The target is the flagellar secretion chaperone FliS from Simiduia: MIGRSNINAYTKVKNETSVESADAHRLIELLYDGALERIAQAKGAQTQGRIDIRGAKISHAVNIVMGLRDALDPDQGKDIADNLDALYDYIQRLLLSAHRESSLEKLDEAAGLLTQLSATWKEISPTH

The starting antibody Fv, numbered sequentially along each chain: VH: QVQLVQSGAEVKKPGASVKVSCKAFGYTFISFLIHWVRQAPGQGLEWVGWIFPYNGLTNYAQKFQGRVTMTRDTSISTAYMELSRLRSDDTAVYYCARSDLPRRAFDIWGQGTMVTVSS VL: DIQMTQSPSSVSASVGDRVTIACRASESVDKYLNWYQQRPGKAPQLLIYAASTLQSGVPSRFSGSGSGTDFTLTINSLQPEDFATYYCQQGYELRPTFGGGTKLEIK

A model of the two together, with the target as the first chain:
């Protein structure tokens, strides 16, 4: 069953005219997976010396994390939503700093946080 | 009144583990982070890690990776810190403290739990 | 991790004095700099967050300033209850770190 806290914190993913909690849960999963994939691609680009590709993948990951922030619904738990928003803001700053500094360590930290977030989200009983 | 109340003092031998509890009163437990900060006798403050009780997300200081586990029981508004493979330099007062990520400040502190590790 | 350096490590002062304590970060922490007061045998208490914002209930004789890497705690007109140890802490990273502390003693 969907956990009351996690699903409620992201109810903005669902559209005003229709509500599908399984679709909303799946969308958040895809955002986590997409961000992690882009970080992995940025790491690969860095080992190949492809700074332009690294930047593009990092920018894409930052935009995906913005989607996670935009999906938060403070009406379902303002303090929880504020904490998750601040966590995502930190992850975005890590990604931008990782590009500026060519830091694999900061890419790994960002990926580690997103991995743990994705794992805790997947522990909610999805209907798919 | 908002407060954090910790379990009592512990005396342990090297190689053992200790589990300290931190019970929250007067606020919504799952909505705020719980940090653990220690202070060896006569020394400064050292951050150990945090847990977000909402989802169980944790973040540990590098020094404690592999030896610390932070958990919570939301049904009794209680956070736990377990430190394993204790050694004499783990002797310290262990504080829990509440924070939120927007401020990243520790606004409510528990009274502290003295953990003594001696052979 | 971002290293926090406090100076001085101790200071002697009299009631009524003005005291300034410095905190320097090894890299920018923006405004995520907090100050705590710890009396002997007690838990720390939050004084200032976001470099300059007083926590509710903290007397106005305390003030904070700075951004980036250099920060200052100022105590105007010291009172007897202000003799304690003061810590800075960066919250810029999710792994916060503390300064080494500044012990404020009666002269």
């Amino acid at each position: 069953m969907i956990g009351r806290s996690n699903i409620n914190a992201y109810t903005k993913v669902k559209n005003e005219t229709s509500v599908e909690s399984a679709d909303a849960h799946r969308l958040i999963e895809l955002l986590y997976d997409g961000a992690l994939e882009r970080i992995a691609q940025a790491k690969g680009a860095q080992t190949q010396g492809r700074i332009d590709i690294r930047g593009a993948k990092i920018s894409h990951a930052v935009n995906i994390v913005m989607g996670l922030r935009d999906a938060l619904d403070p009406d379902q738990g303002k303090d929880i939503a504020d904490n998750l928003d601040a966590l995502y803001d930190y992850i975005q700053r890590l990604l931008l700093s990782a590009h500026r500094e060519s830091s694999l360590e900061k890419l790994d930290e960002a990926a580690g946080l997103l991995t743990q977030l994705s794992a805790t989200w997947k522990e909610i009983s999805p209907t798919h | 009144q908002v407060q954090l109340v910790q379990s009592g003092a512990e005396v342990k031998k090297p190689g053992a583990s200790v589990k300290v509890s931190c019970k929250a009163f007067g606020y919504t437990f799952i909505s705020f982070l719980i940090h653990w900060v220690r202070q060896a006798p006569g020394q400064g403050l050292e951050w150990v890690g945090w847990i977000f009780p909402y989802n169980g997300l944790t973040n540990y200081a590098q020094k404690f990776q592999g030896r610390v586990t932070m958990t919570r029981d939301t049904s009794i508004s209680t956070a736990y810190m377990e430190l394993s493979r204790l050694r004499s330099d783990d002797t310290a007062v262990y504080y829990c403290a509440r924070s939120d990520l927007p401020r990243r400040a520790f606004d409510i502190w528990g009274q502290g739990t003295m953990v003594t590790v001696s052979s | 991790d971002i290293q926090m350096t406090q100076s001085p490590s101790s200071v002697s002062a009299s009631v009524g004095d003005r005291v300034t304590i410095a905190c320097r970060a090894s890299e920018s922490v923006d405004k995520y700099l907090n100050w705590y007061q710890q009396r002997p045998g007690k838990a720390p208490q939050l004084l200032i967050y976001a470099a300059s914002t007083l926590q509710s209930g903290v007397p106005s004789r305390f003030s904070g300033s700075g951004s980036g890497t250099d920060f200052t705690l100022t105590i105007n007109s010291l009172q007897p209850e202000d003799f304690a140890t003061y810590y800075c802490q960066q919250g810029y990273e999710l792994r916060p770190t503390f300064g080494g502390g500044t012990k404020l003693e009666i002269k």

Every structure and every change in binding described here is a computed prediction, not a measurement.

## Round 1: VH S31A

The substitution S31A, in the first VH binding loop, is predicted to improve binding. Ser31 hydrogen-bonds to FliS Asn83 through its backbone, so that bond does not need the serine hydroxyl. Ala31 keeps it and also rests against FliS Asp79 and Ile80. A small nonpolar side chain plausibly suits the neighboring isoleucine better than a hydroxyl does. Nearby, VH Tyr54 picks up FliS Leu84, while VH Phe52 leaves FliS Ile80. This variant becomes the working design.

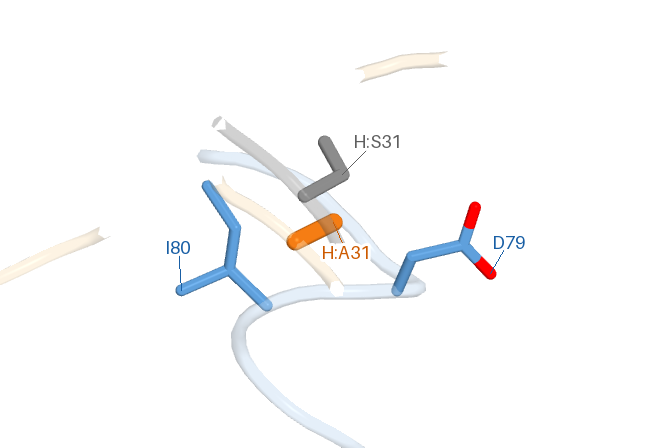
VH S31A beside FliS Asp79 and Ile80, with the old side chain gray, the new one orange and target residues blue. These views use one predicted model apiece and draw its polar contacts as dashes; a bond that most other predictions lack is treated as absent in the text.

## Round 2: VH I30A and L57Y

Together, VH I30A and L57Y are expected to help. Shortening Ile30 gives up most of its contact with FliS Ile80. In the second VH loop, Leu57 lies against FliS Gln116 and Leu117, whereas Tyr57 covers Gly112, Leu113 and Gln116. Glycine leaves an open patch on a helix that a flat ring can fill, which may explain the gain, although neither substitution is tested alone.

The surroundings adjust too. VH Phe52 moves from FliS Asn83 to Leu87, VH Phe32 meets Asn83, and VH Tyr54 reaches Leu117. Backbone hydrogen bonds from VH Ala31 to FliS Asn83 and from VH Thr58 to FliS Gln116 disappear. Both substitutions are kept.

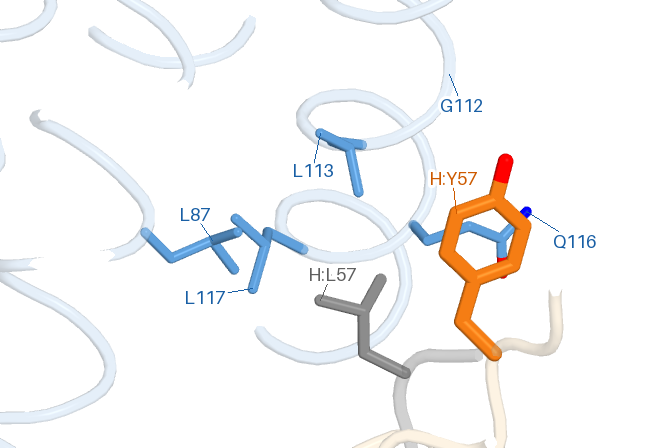
VH L57Y with FliS Leu87, Gly112, Leu113, Gln116 and Leu117.

## Round 3: VH P102Y

P102Y, in the third VH loop, is predicted to impair binding severely. Pro102 sits against the helical FliS residues Asp82, Asn83 and Ala86. With tyrosine there, the antibody docks differently: the new residue lies among FliS side chains including Leu117, Thr120 and Trp121, and hydrogen-bonds to the target's Asn6, Tyr10, Tyr32 and Tyr88.

These contacts look attractive, but they come at the expense of the earlier arrangement. One well-connected residue says little about a whole interface. The working design keeps Pro102.

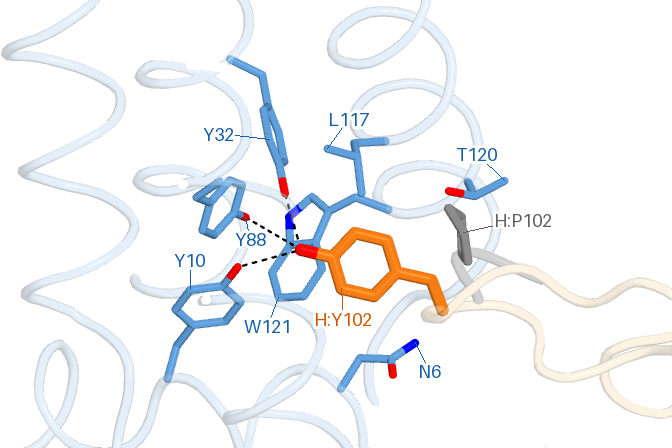
VH P102Y, with the old binder laid onto the new pose, among FliS Asn6, Tyr10, Tyr32, Tyr88, Leu117, Thr120 and Trp121.

## Round 4: VH L33G and VL E93N

Pairing VH L33G with VL E93N is predicted to improve binding. At this stage, VH position 33 has no consistent contact with FliS as either leucine or glycine. In the third VL loop, Glu93 only grazes FliS Tyr90, while Asn93 settles against it. VH Ala31 regains its backbone hydrogen bond to FliS Asn83, and VH Asn55 now lies against FliS Gln116 and forms a backbone hydrogen bond with it.

A neutral amide may sit more comfortably by the aromatic ring than a carboxylate, and glycine may give the VH loops room to adjust. Their shares cannot be separated, and both join the working design.

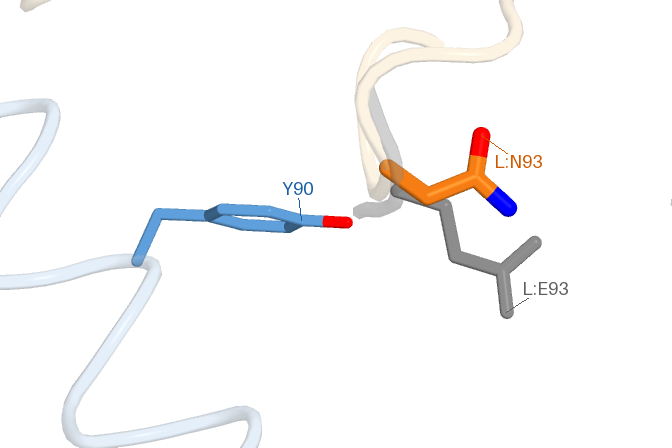
VL E93N next to FliS Tyr90.

## Round 5: VH F52K

VH F52K is expected to hurt binding badly. Phe52, in the second loop, presses on FliS Leu84 and Leu87, a hydrophobic patch on one helix. The lysine variant cannot be placed reliably on the target, so its contacts are unknown. A likely cause is that lysine removes the broad ring and brings a charge to a surface that cannot compensate it. Phe52 stays.

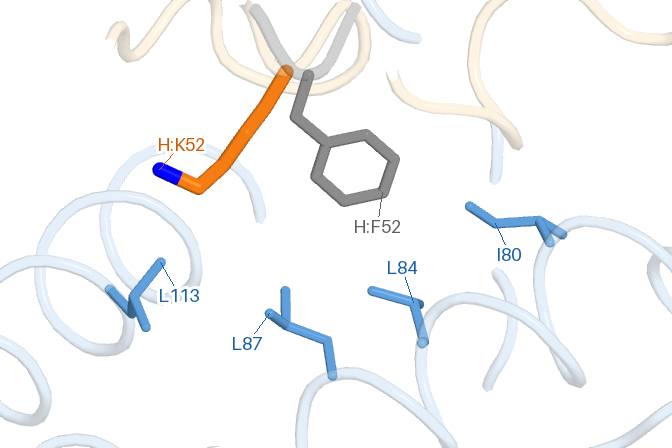
VH F52K, laid onto the earlier design's pose, near FliS Ile80, Leu84, Leu87 and Leu113.

## Round 6: VH F52M and Y57H

Combining VH F52M and Y57H is predicted to impair binding greatly. This replaces both the ring on FliS Leu84 and Leu87 and the ring over FliS Gly112, Leu113 and Gln116, and no trustworthy complex emerges. Methionine is hydrophobic but flexible, and histidine is smaller and more polar than tyrosine. Either could weaken the fit, and the pair does not reveal which matters more. Both are discarded.

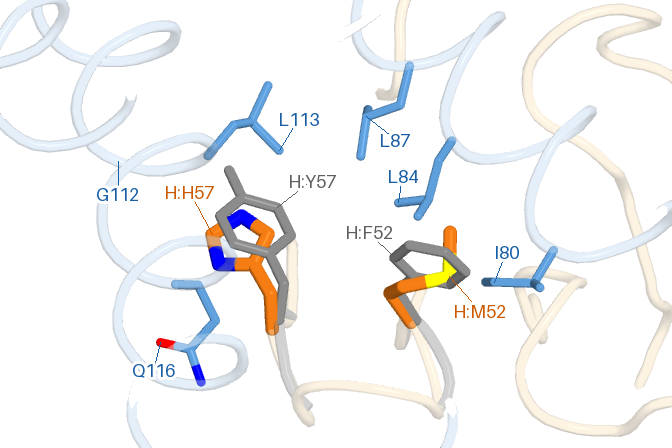
VH F52M and Y57H, laid onto the earlier design's pose, with FliS Ile80, Leu84, Leu87, Gly112, Leu113 and Gln116.

## Round 7: VH F52L and VL L94N

VH F52L with VL L94N is expected to hurt a great deal. In the working design, VH Phe52 covers FliS Leu84 and Leu87, and VL Leu94 touches FliS Tyr90 and Leu113. The variant's docking is too uncertain to interpret.

Every replacement tried for Phe52 lacks its aromatic ring, which suggests that shape matters as well as hydrophobicity. Only lysine is tested alone, however, and here a polar asparagine at a nonpolar VL contact could also be responsible. Neither substitution is kept.

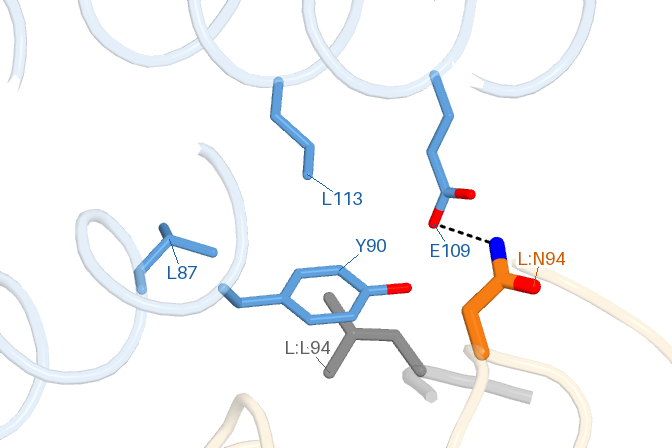
VL L94N with FliS Leu87, Tyr90, Glu109 and Leu113.

## Round 8: VH P102Y and R104V

Made together in the third VH loop, P102Y and R104V are predicted to impair binding. Tyr102 stays near proline's site, lying against FliS Asp82, Asp85 and Ala86 and hydrogen-bonding to Asp85 and the backbone of Asp82. Arg104 forms a salt bridge with FliS Asp89 and leans on Tyr90, though it also approaches the target's like-charged Arg93. Val104 has no lasting contact.

Elsewhere, VL Tyr92 gains a backbone hydrogen bond to FliS Arg93, but VH Phe32 loses FliS Asn83 and VL Leu94 loses FliS Leu113. Valine may simply be too short to stand in for arginine. The working design is unchanged.

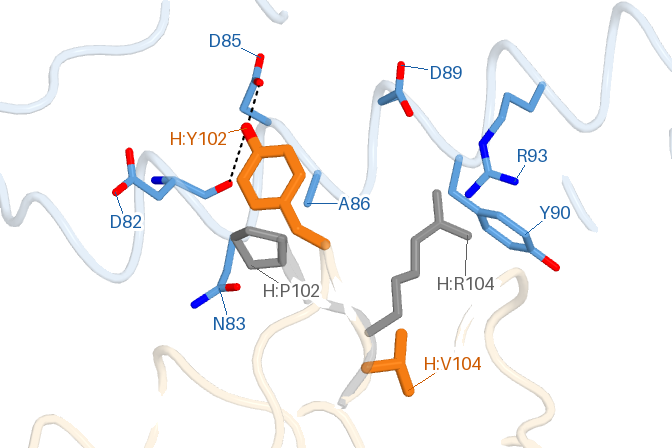
VH P102Y and R104V with FliS Asp82, Asn83, Asp85, Ala86, Asp89, Tyr90 and Arg93.

## Round 9: VH P102Y

On its own in the current working design, VH P102Y is expected to help. Tyr102 takes over proline's contacts with FliS Asp82, Asn83 and Ala86, and its neighbor VH Leu101 gains FliS Leu87. VH Phe32 loses FliS Asn83, and VH Arg104 gives up both FliS Tyr90 and the salt bridge to Asp89. Tyr102 is carried forward.

Two comparisons are useful. This variant differs from that of round 3 only by VH L33G and VL E93N, so one or both change how the tyrosine is accommodated, perhaps by making room. It differs from that of round 8 only at VH position 104, so arginine is favored over valine there. Since neither variant has the salt bridge, that contact cannot explain the preference.

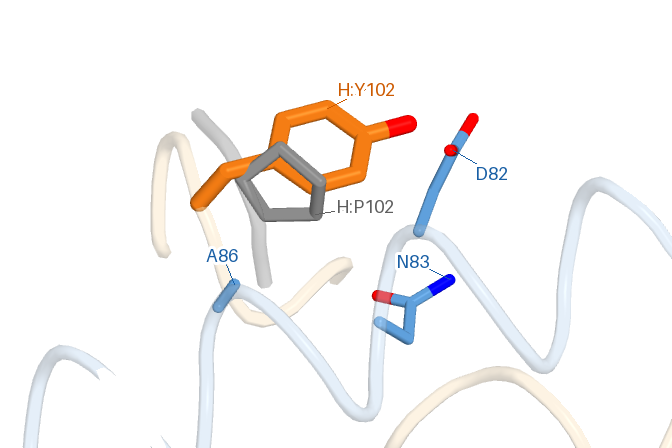
VH P102Y beside FliS Asp82, Asn83 and Ala86.

## Round 10: VH D100R

Reversing a charge in the third VH loop with D100R is predicted to impair binding sharply. Asp100 only brushes FliS Asn83, yet the arginine variant has no dependable docking arrangement. So faint a contact does not explain the result. Aspartate may support the loop's shape, or arginine may be too large for the space. Asp100 is retained.

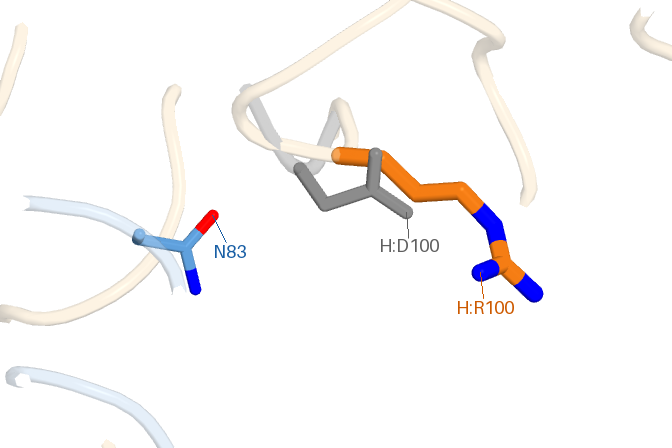
VH D100R, laid onto the earlier design's pose, near FliS Asn83.

## Round 11: VL Y92L

Predicted binding is essentially unchanged by VL Y92L. Tyrosine and leucine alike only skim FliS Tyr90 from the third VL loop, which fits a position at the margin of the interface. Elsewhere, VH Arg72 comes near the like-charged FliS Arg4, with no evident net cost. The working design keeps Tyr92.

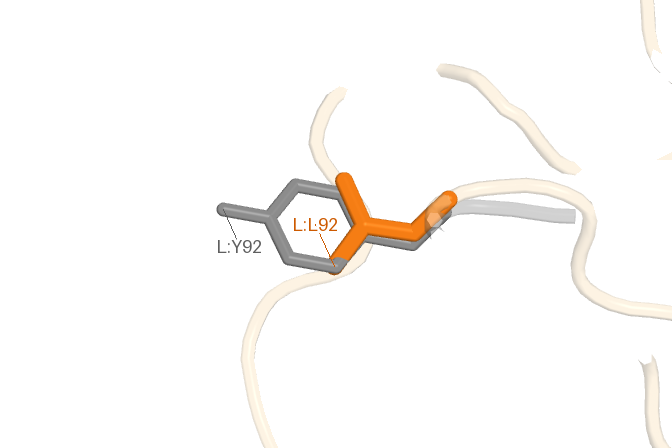
VL Y92L, with no FliS residue close enough to be drawn.

## Round 12: VL N93S

VL N93S is expected to hurt binding severely. Asn93 rests on FliS Tyr90, but with serine the antibody shifts, leaving position 93 in faint contact with FliS Gly3 instead. Both side chains are neutral and polar, so removing the original glutamate's charge is apparently not enough. The size and shape of asparagine's amide may be what suits Tyr90. Asn93 stays.

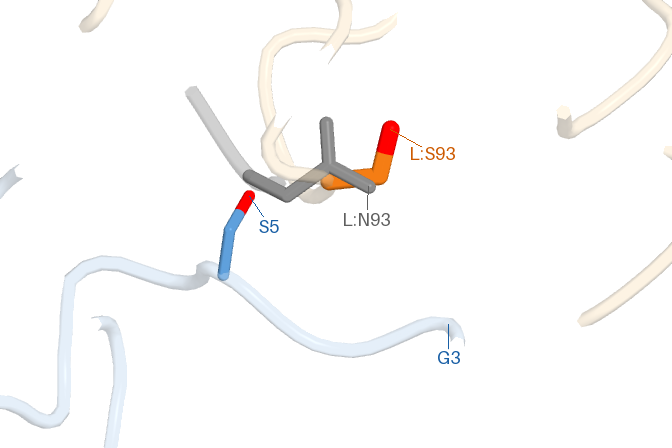
VL N93S, with the old binder laid onto the new pose, near FliS Gly3 and Ser5.

## Round 13: VH D100Y

VH D100Y is predicted to impair binding greatly. Aspartate's light touch on FliS Asn83 again offers little explanation, and the variant cannot be positioned with confidence. Tyrosine is neutral, so arginine's positive charge in round 10 cannot be the common cause. Both replacements add bulk and remove a carboxylate, and either change might disturb the loop that presents VH Leu101 and Tyr102. The substitution is dropped.

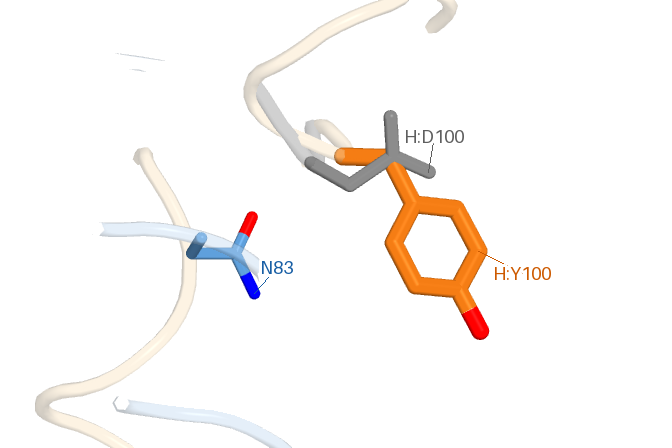
VH D100Y, laid onto the earlier design's pose, near FliS Asn83.

## Round 14: VH A31N

In the first VH loop, A31N is expected to hurt badly. Ala31 fits against FliS Asp79 and Ile80 while its backbone bonds to FliS Asn83. With asparagine, the model finds no convincing placement. Alanine is favored over both serine and asparagine, which suggests a tight site that prefers a small nonpolar group. Ala31 remains.

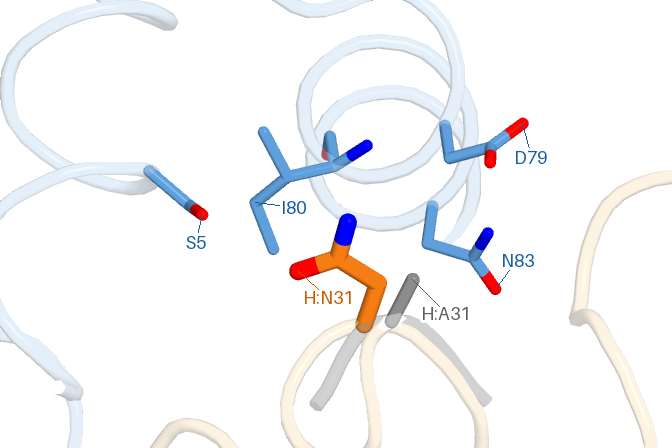
VH A31N with FliS Ser5, Asp79, Ile80 and Asn83.

## Round 15: VH F32Y and Y57L

The pair VH F32Y and Y57L is predicted to impair binding. VH Tyr32 keeps phenylalanine's contact with FliS Asp79 and adds a hydrogen bond to it. VH Leu57 holds on to FliS Leu113 but no longer covers Gly112 or Gln116. VH Asn55 also loses its packing and hydrogen bond with FliS Gln116, and VH Leu101 leaves FliS Leu87.

The lost contacts probably outweigh the new bond. That reading agrees with round 2, although position 57 never changes alone. Neither substitution is adopted.

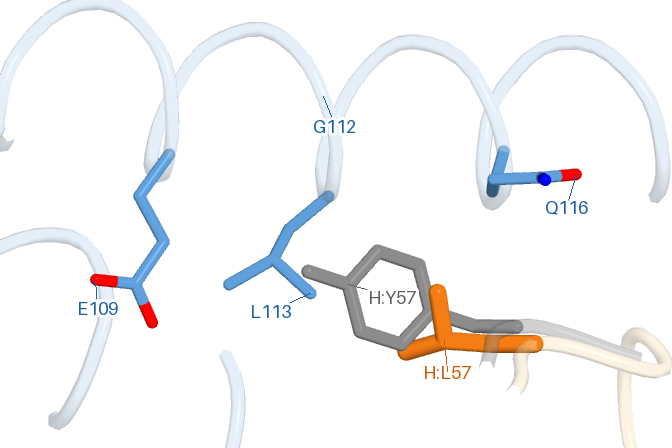
VH Y57L with FliS Glu109, Gly112, Leu113 and Gln116.

## What FliS wants from a binder

The best design overall is the working design from round 9, which is predicted to bind far better than the starting antibody. It carries VH I30A, S31A, L33G, L57Y and P102Y, along with VL E93N.

Its sequence is: VH: QVQLVQSGAEVKKPGASVKVSCKAFGYTFAAFGIHWVRQAPGQGLEWVGWIFPYNGYTNYAQKFQGRVTMTRDTSISTAYMELSRLRSDDTAVYYCARSDLYRRAFDIWGQGTMVTVSS VL: DIQMTQSPSSVSASVGDRVTIACRASESVDKYLNWYQQRPGKAPQLLIYAASTLQSGVPSRFSGSGSGTDFTLTINSLQPEDFATYYCQQGYNLRPTFGGGTKLEIK

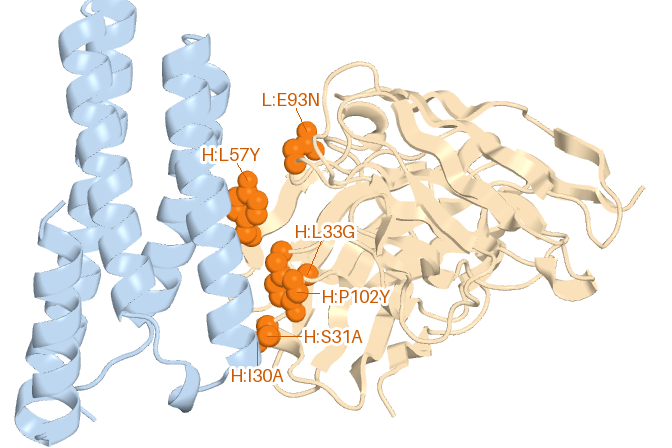
The final complex, with FliS pale blue, the antibody pale orange and side chains that differ from the start as orange spheres.

The predictions favor broad, mostly uncharged packing against the FliS helices. Aromatic side chains in the second VH loop cover the hydrophobic surface: Phe52 on FliS Leu84 and Leu87, Tyr54 on FliS Ile80, Leu84, Leu117 and Thr120, and Tyr57 on FliS Gly112, Leu113 and Gln116. Backbone hydrogen bonds engage the target's amides, linking VH Ala31 and Leu101 to FliS Asn83, and VH Asn55 to FliS Gln116.

Around this core, the favored design has a small nonpolar residue at VH position 31, with VH Phe32 beside it on FliS Asp79. Tyrosine at VH position 102 suits FliS Asp82, Asn83 and Ala86, though it is expected to help only with the round 4 substitutions in place. On VL, the amide of Asn93 and the hydrophobic Leu94 meet FliS Tyr90, and Leu94 also reaches FliS Leu113.

The predictions argue against giving up the rings at VH positions 52 and 57, placing a larger polar residue at VH position 31, or shortening VL Asn93 to serine. They also disfavor bulky replacements for VH Asp100 and valine in place of VH Arg104, even though neither residue makes much direct contact in the final complex.